The target was the DUF7832 domain-containing protein from Rhizocola hellebori.

Target sequence: MIHNARKHVDSVEAERLPPDRAFVPAGFFFGWAVEAGLHNEEELLGDDVSGLLRRFSDRELTAARLFHSLAGMLDEETLNDSGYAFAEDYVGWNAGQYFDDFRQLLARQLPTVWHVEDTWANYDRMKAQIEARYRTWLQHNP

Starting antibody Fv, numbered sequentially along each chain: VH: EVQLVESGGGLVQPGGSLRLSCAASGFDLEEHRIHWVRQAPGKGLEWVASIRSVYGRIYYADSVKGRFTISADTSKNTAYLQMNSLRAEDTAVYYCARDFGYTSLDYWGQGTLVTVSS VL: DIQMTQSPSSLSASVGDRVTITCRASQSISNRLAWYQQKPGKAPKLLIYSASSLYSGVPSRFSGSRSGTDFTLTISSLQPEDFATYYCQQMKSRLLTFGQGTKVEIK

Predicted complex (target, then binder):
Amino acid sequence: MIHNARKHVDSVEAERLPPDRAFVPAGFFFGWAVEAGLHNEEELLGDDVSGLLRRFSDRELTAARLFHSLAGMLDEETLNDSGYAFAEDYVGWNAGQYFDDFRQLLARQLPTVWHVEDTWANYDRMKAQIEARYRTWLQHNP
Amino acid sequence: EVQLVESGGGLVQPGGSLRLSCAASGFDLEEHRIHWVRQAPGKGLEWVASIRSVYGRIYYADSVKGRFTISADTSKNTAYLQMNSLRAEDTAVYYCARDFGYTSLDYWGQGTLVTVSS
Amino acid sequence: DIQMTQSPSSLSASVGDRVTITCRASQSISNRLAWYQQKPGKAPKLLIYSASSLYSGVPSRFSGSRSGTDFTLTISSLQPEDFATYYCQQMKSRLLTFGQGTKVEIK
Repeated sequence: MIHNARKHVDSVEAERLPPDRAFVPAGFFFGWAVEAGLHNEEELLGDDVSGLLRRFSDRELTAARLFHSLAGMLDEETLNDSGYAFAEDYVGWNAGQYFDDFRQLLARQLPTVWHVEDTWANYDRMKAQIEARYRTWLQHNP
Repeated sequence: EVQLVESGGGLVQPGGSLRLSCAASGFDLEEHRIHWVRQAPGKGLEWVASIRSVYGRIYYADSVKGRFTISADTSKNTAYLQMNSLRAEDTAVYYCARDFGYTSLDYWGQGTLVTVSS
Repeated sequence: DIQMTQSPSSLSASVGDRVTITCRASQSISNRLAWYQQKPGKAPKLLIYSASSLYSGVPSRFSGSRSGTDFTLTISSLQPEDFATYYCQQMKSRLLTFGQGTKVEIK
């Protein structure tokens, strides 16, 4: 288990925000992981899942909504082995670097990370940061 | 603080049924795959079934398919094993265990004995 | 199914001995192997995961290694509390399989 976004719904509601905001920060990571081929294709099976992945690929469904529809967890059943290894180092509770990057890039002038809106512009900006971190990580984890 | 407590074992006749419970504390059941593993007296470990409740993903050993049903109630933080059409070879101590990740089992209950005898 | 062949089935050793137990997978499982210790009347305890990673709280005298489909658990200097039965388990498949066990007894 790396991240359970469902545990943040109460914190989001305490900020008087829509509950779906709980899935935005980790949802952007998951959306990038899907596009990089780092999601767990062996466990993410079924016609419903295939439909969600296609709608995401076509930009008909946001990364955060995809992530929420798949239960909102980053773990060994949503990420493949390579994706899990990267997420453990970058997103994991002990590392914390992902949420710092997310805050610095998208939430510097916002009260909390939960105030970041679920937009493709925000996703594309965060995706570029994640990709840069992944390339650096690969140099140290061949 | 992480604990798993099995209950529901006992003596049953062949063809009978039992329902085992695995009460989890110190962690959220939905965050982990839960396994049932059994051990016949004087024998080795045999995996039985697993569930990842949040995804609805369930796997069974061939020896129990069609007879056993694994389930979970996340509101009670509890997993279950419904055992039907019991046979003498099902006699064992039944453990529930938490998946640490990568299918390795870091916390185990103390087990509950199931005896299937006429 | 992935079969795990564990050897020896039992061994006798003295305190301070170096003990090795081997496990062979019937097919490639990468580093996807766990080792457990079980004492009589107790549940198993996880020692090693991913072939060589020591689980939290496990003494450093325990180590694991891999060569192809052959995996080894080593106890560098056997202690009185290490007399137990040891099991390997493949971590590759959701259909888990265990080795038959190796009983480590006092000589």

All structures and outcomes described here were computed, and none was measured in an experiment.

The first candidate carried VH E31Y/R52L/V54L. In CDR-H1, E31 had packed against target M1 and N4, hydrogen-bonded to N4 and formed a salt bridge with K7. In CDR-H2, R52 had paired with target D75 and E77, and V54 had rested on target M73. The candidate ranked far below the starting design, which remained the current lead. The model could not place it reliably, so the new contacts were unknown. Losing charge pairs with both basic and acidic target residues was a plausible cause.

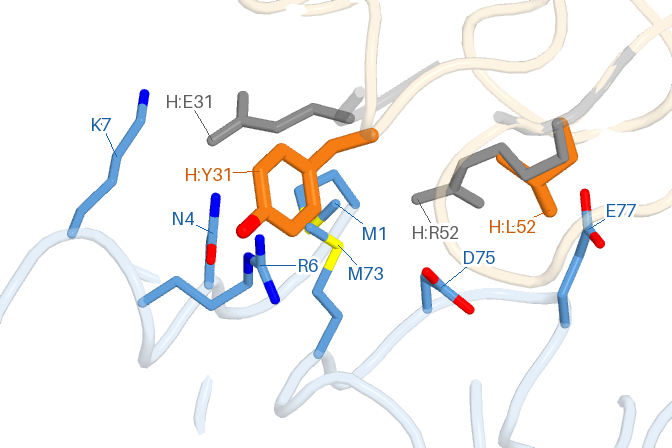
VH E31Y/R52L laid onto the starting pose near target N4, K7, D75 and E77, with old side chains gray, new ones orange and target residues blue. Here and below, any dashes link polar atoms that lie close in one sampled model; the text goes by what most predictions agree on, which may be fewer bonds.

The second candidate combined VH F100L/Y102K with VL R94K. In CDR-H3, F100 had made no lasting contact, while Y102 had packed on target Y84. In CDR-L3, R94 had formed a salt bridge with target E43 and lain against E77. Predicted binding was improved, and this became the current lead. VL K94 kept the E43 bridge, neither VH L100 nor K102 held a steady contact, and VH R52 gained a bridge to target E76. Extra positive charge near an acidic surface may have helped, but the contacts did not single out an edit.

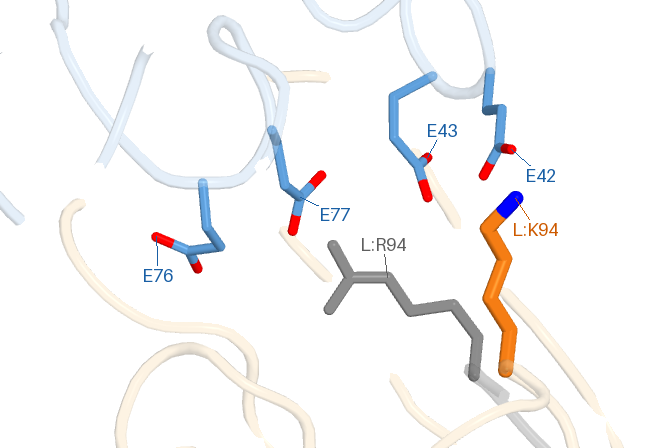
VL R94K beside target E42, E43, E76 and E77.

Next came VL M91F/K94R, both in CDR-L3. M91 had no persistent contact with the target, and K94 had paired with target E43. Predicted binding was essentially unchanged, and the current lead was kept. F91 also made no steady contact, while R94 retained the bridge and packed on target E43 and E77. Either basic residue therefore seemed able to serve at VL position 94.

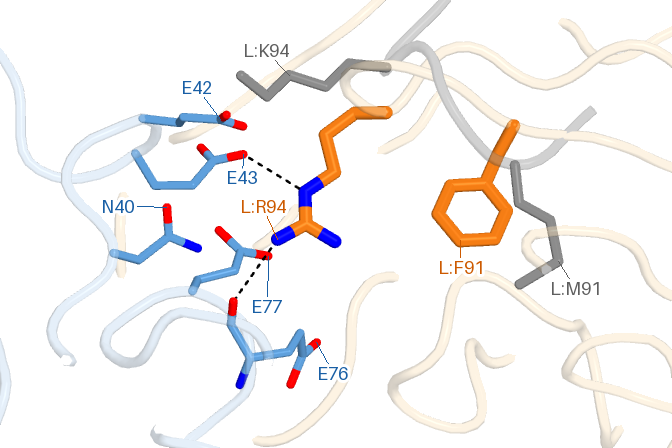
VL M91F/K94R with target N40, E42, E43, E76 and E77.

VH R33Y/V54I altered CDR-H1 R33, a salt-bridge partner of target E77, and V54, which had touched target M73. The modelled interface deteriorated sharply, and the edits were dropped. Y33 hydrogen-bonded to and packed on E77, while I54 reached target R6 as well as M73. Neighboring contacts shifted: VH E30 lost R6 and M73, whereas VL K92 and K94 gained bridges to target E42 and E77, respectively. A neutral hydrogen bond was probably a poor substitute for the charge pair at E77.

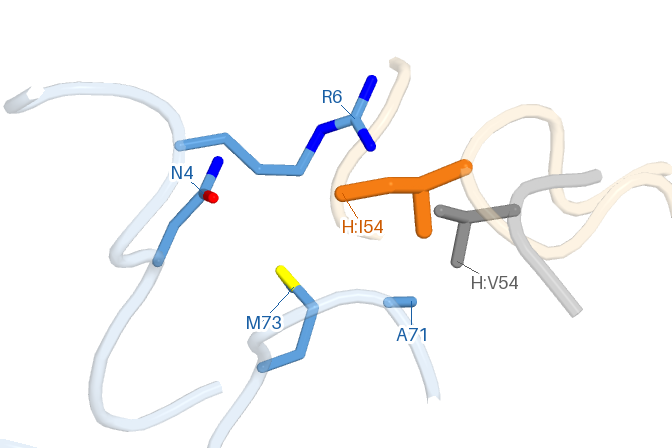
VH V54I among target N4, R6, A71 and M73.

The fifth candidate was VH E31D with VL K94R. VH E31 had engaged target M1, N4 and K7, and VL K94 had bridged to target E43. By the model, this candidate was less likely to bind than the current lead and was set aside. Both new residues kept the same interactions, so the contacts offered no explanation. Since K94R had appeared earlier without a net penalty, the shorter reach of aspartate at VH position 31 was the likelier cause.

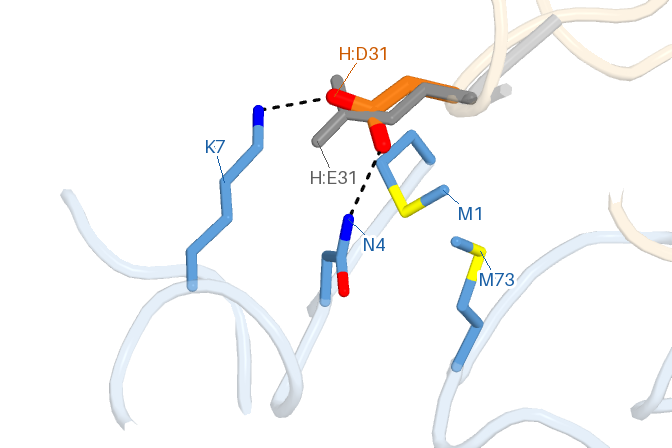
VH E31D facing target M1, N4, K7 and M73.

In VH V54I/G101N, the edits replaced V54, which lay on target M73, and CDR-H3 G101, which only grazed target E76. This candidate ranked higher and took over as the current lead. I54 covered target A71 as well as M73. N101 hydrogen-bonded to the target M1 backbone and to Y84, on which it also packed, and VH K102 now leaned on E76. Broader hydrophobic packing or the new polar contacts could each have contributed. The tolerance of I54 here also pointed to R33Y as the main liability in the earlier pairing.

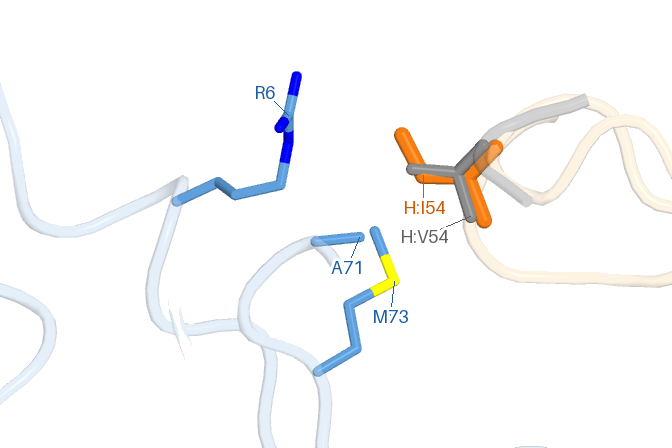
VH V54I next to target R6, A71 and M73.

VH E31N/R52K followed. E31 had contacted target M1, N4 and K7, while R52 now bridged to target D75 and E76 and packed on E77. Predicted binding was greatly reduced, and neither edit was retained. No dependable pose emerged. Asparagine could not supply a charge for K7, and lysine lacked the broad hydrogen-bonding head of arginine, so either change might have been responsible.

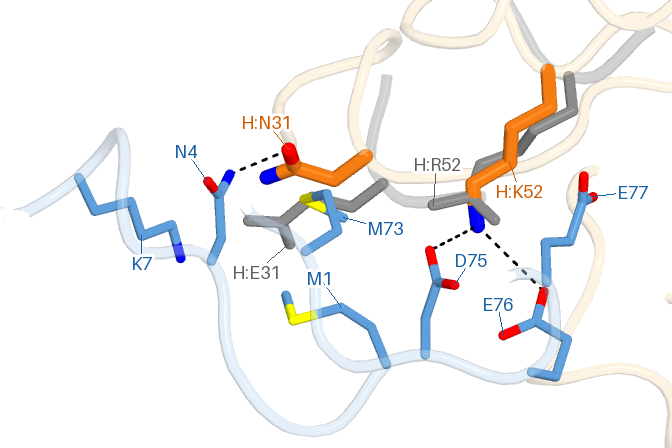
VH E31N/R52K with target N4, K7, D75, E76 and E77.

The eighth candidate carried VH R52N/Y55I/K102Q. R52 had engaged target D75, E76 and E77. CDR-H2 Y55 had packed on target A71, D75, E77 and T78 and hydrogen-bonded to D75, and K102 had contacted target E76, including its backbone. The candidate fell far below the current lead and was discarded. Its position on the target was unresolved. The edits removed two positive charges and an aromatic ring from around the acidic loop, which probably left that loop poorly matched.

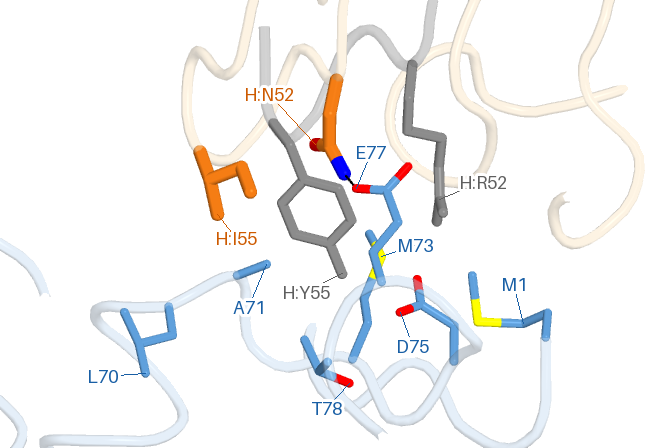
VH R52N/Y55I near target A71, D75, E77 and T78.

VH E31T/N101F changed two neighbors of the target's N terminus. E31 had contacted target M1, N4 and K7, and N101 had hydrogen-bonded to the target M1 backbone and Y84. This design was predicted to bind much worse, leaving the current lead in place. The model again settled on no trustworthy pose. Threonine gave up the charge facing K7, and phenylalanine added bulk without side-chain hydrogen bonds, but their effects could not be separated.

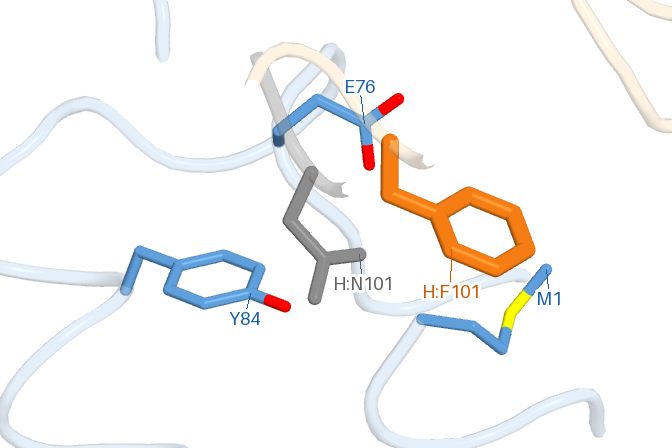
VH N101F beside target M1, E76 and Y84.

The tenth candidate joined VH D28F/I54R with VL R32Q. CDR-H1 D28 had paired with target K7, VH I54 had packed on target A71 and M73, and CDR-L1 R32 had paired with target D81. The modelled interface deteriorated markedly, so the edits went no further. F28 merely packed on K7, and Q32 had no stable contact. R54 still touched M73 but brought its positive charge close to target R6, which lost its bridge to VH E30. Lost salt bridges and added repulsion together offered a likely explanation.

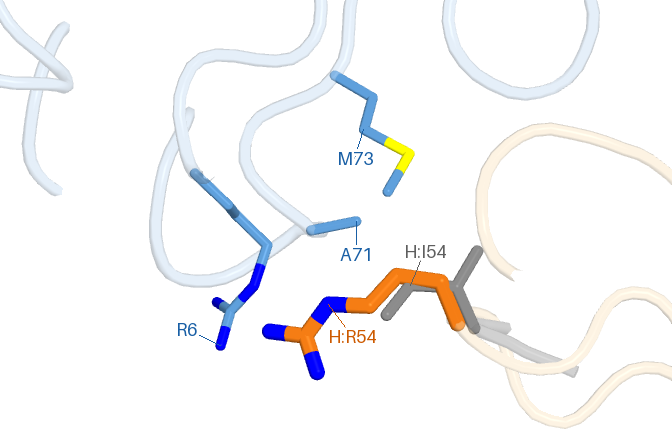
VH I54R with target R6, A71 and M73.

VH Y55L/R57S was confined to CDR-H2. Y55 had spanned target A71, D75, E77 and T78, while R57 had bridged to target E43 and E77 and hydrogen-bonded to the E43 backbone. Much less likely to bind by the model, this candidate did not displace the current lead. L55 touched only E77, and S57 made just a hydrogen bond to E43. VH R33 gained a bridge to E43, but VH R52 lost target E76 and VH N101 lost target Y84. The smaller side chains apparently could not replace the ring's coverage and the arginine's charge.

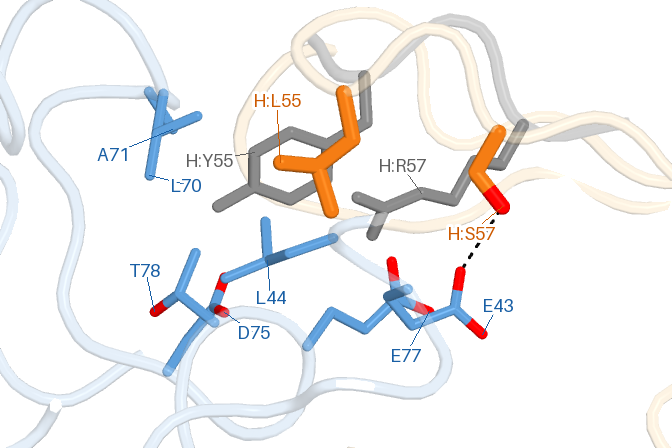
VH Y55L/R57S facing target E43, A71, D75, E77 and T78.

Another candidate combined VH R33S/R52Y with VL R32A. These arginines had formed salt bridges with the target: VH R33 with E77, VH R52 with D75 and E76, and VL R32 with D81. The design ranked far lower and was not pursued. The model found no convincing placement for it, probably because so much of the positive charge matching the acidic surface had gone.

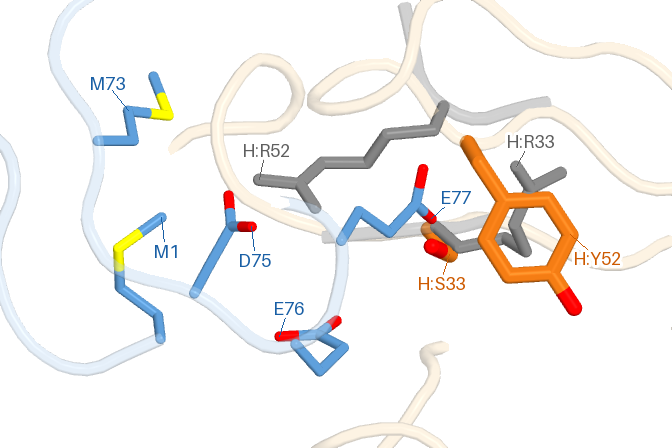
VH R33S/R52Y laid onto the current lead's pose near target D75, E76 and E77.

VH R52K/N101G replaced the arginine contacting target D75, E76 and E77 and the asparagine bonded to target M1 and Y84. Predicted binding dropped steeply, and the current lead stood. K52 kept the same salt bridges and packing, whereas G101 only brushed E76. The lost asparagine contacts were one possible cause. Another was that lysine fitted the acidic cluster less well than arginine, although the contacts did not show this.

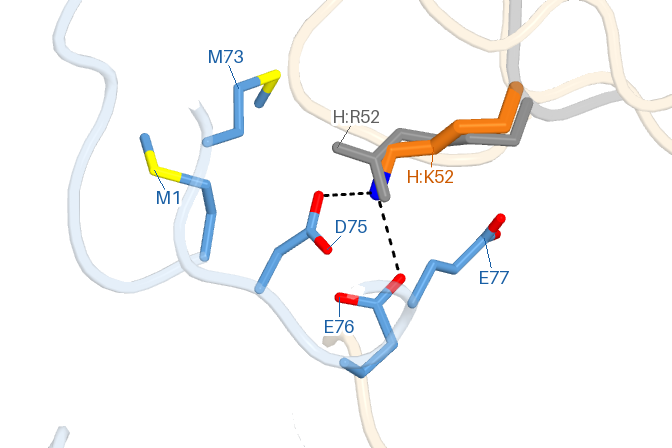
VH R52K among target M73, D75, E76 and E77.

The fourteenth candidate carried VH D99Q/N101G. In CDR-H3, D99 had placed a negative charge near target E76, and N101 had contacted target M1 and Y84. The modelled interface improved, making this the current lead. Q99 touched E76 only lightly, as G101 did E76 and Y84. VH R52 lost its E76 bridge, but VH K102 gained a hydrogen bond to the target L79 backbone and packing on D81 and Y84. Relief of charge repulsion, perhaps with a repositioned loop, was the likely benefit. Because N101G was tolerated here, R52K was probably the main cause of the preceding decline.

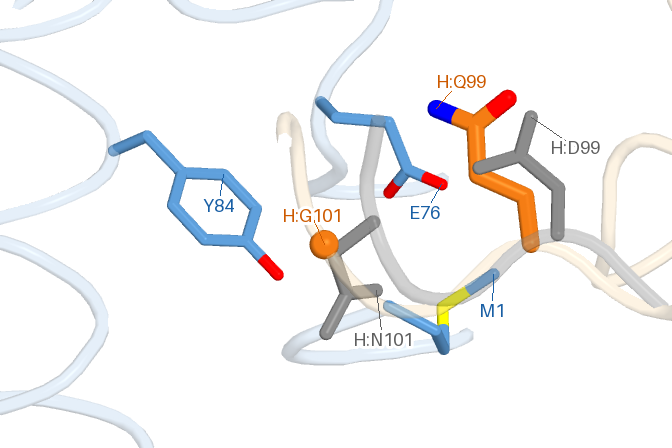
VH D99Q/N101G with target M1, E76 and Y84.

This design was the best overall and ranked far above the start, with a confidently predicted interface. It carried VH V54I/D99Q/F100L/Y102K and VL R94K, with VH position 101 back at glycine.

Final sequences: VH: EVQLVESGGGLVQPGGSLRLSCAASGFDLEEHRIHWVRQAPGKGLEWVASIRSIYGRIYYADSVKGRFTISADTSKNTAYLQMNSLRAEDTAVYYCARQLGKTSLDYWGQGTLVTVSS VL: DIQMTQSPSSLSASVGDRVTITCRASQSISNRLAWYQQKPGKAPKLLIYSASSLYSGVPSRFSGSRSGTDFTLTISSLQPEDFATYYCQQMKSKLLTFGQGTKVEIK

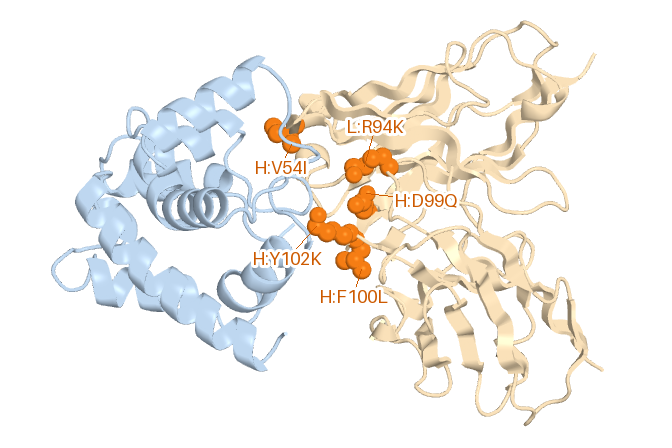
The final complex, with the target pale blue, the binder pale orange and side chains differing from the start as orange spheres.

Overall, the predictions favored a binder that matched two oppositely charged regions of the target. Its acidic surface was met by arginines at VH 33, 52 and 57, facing E43, D75 and E77, and by VL R32 and VH K102, both paired with D81 in the final model. Lysine or arginine suited VL 94 beside target E43. Target R6 and K7 were met by acidic VH D28, E30 and E31, with glutamate preferred at 31. Between these regions, the favored designs had valine or isoleucine at VH 54 on target M73 and tyrosine at VH 55 over target A71, D75, E77 and T78. The unedited VH Y59 added a hydrogen bond to target E43.

Although edits were always tested in combination, the predictions argued against negative charge at VH 99 near target E76, positive charge at VH 54 near target R6, and neutral replacements for the salt-bridging residues. Even conservative changes warranted caution, since every candidate that replaced VH E31 or R52 ranked lower, including those that preserved the charge.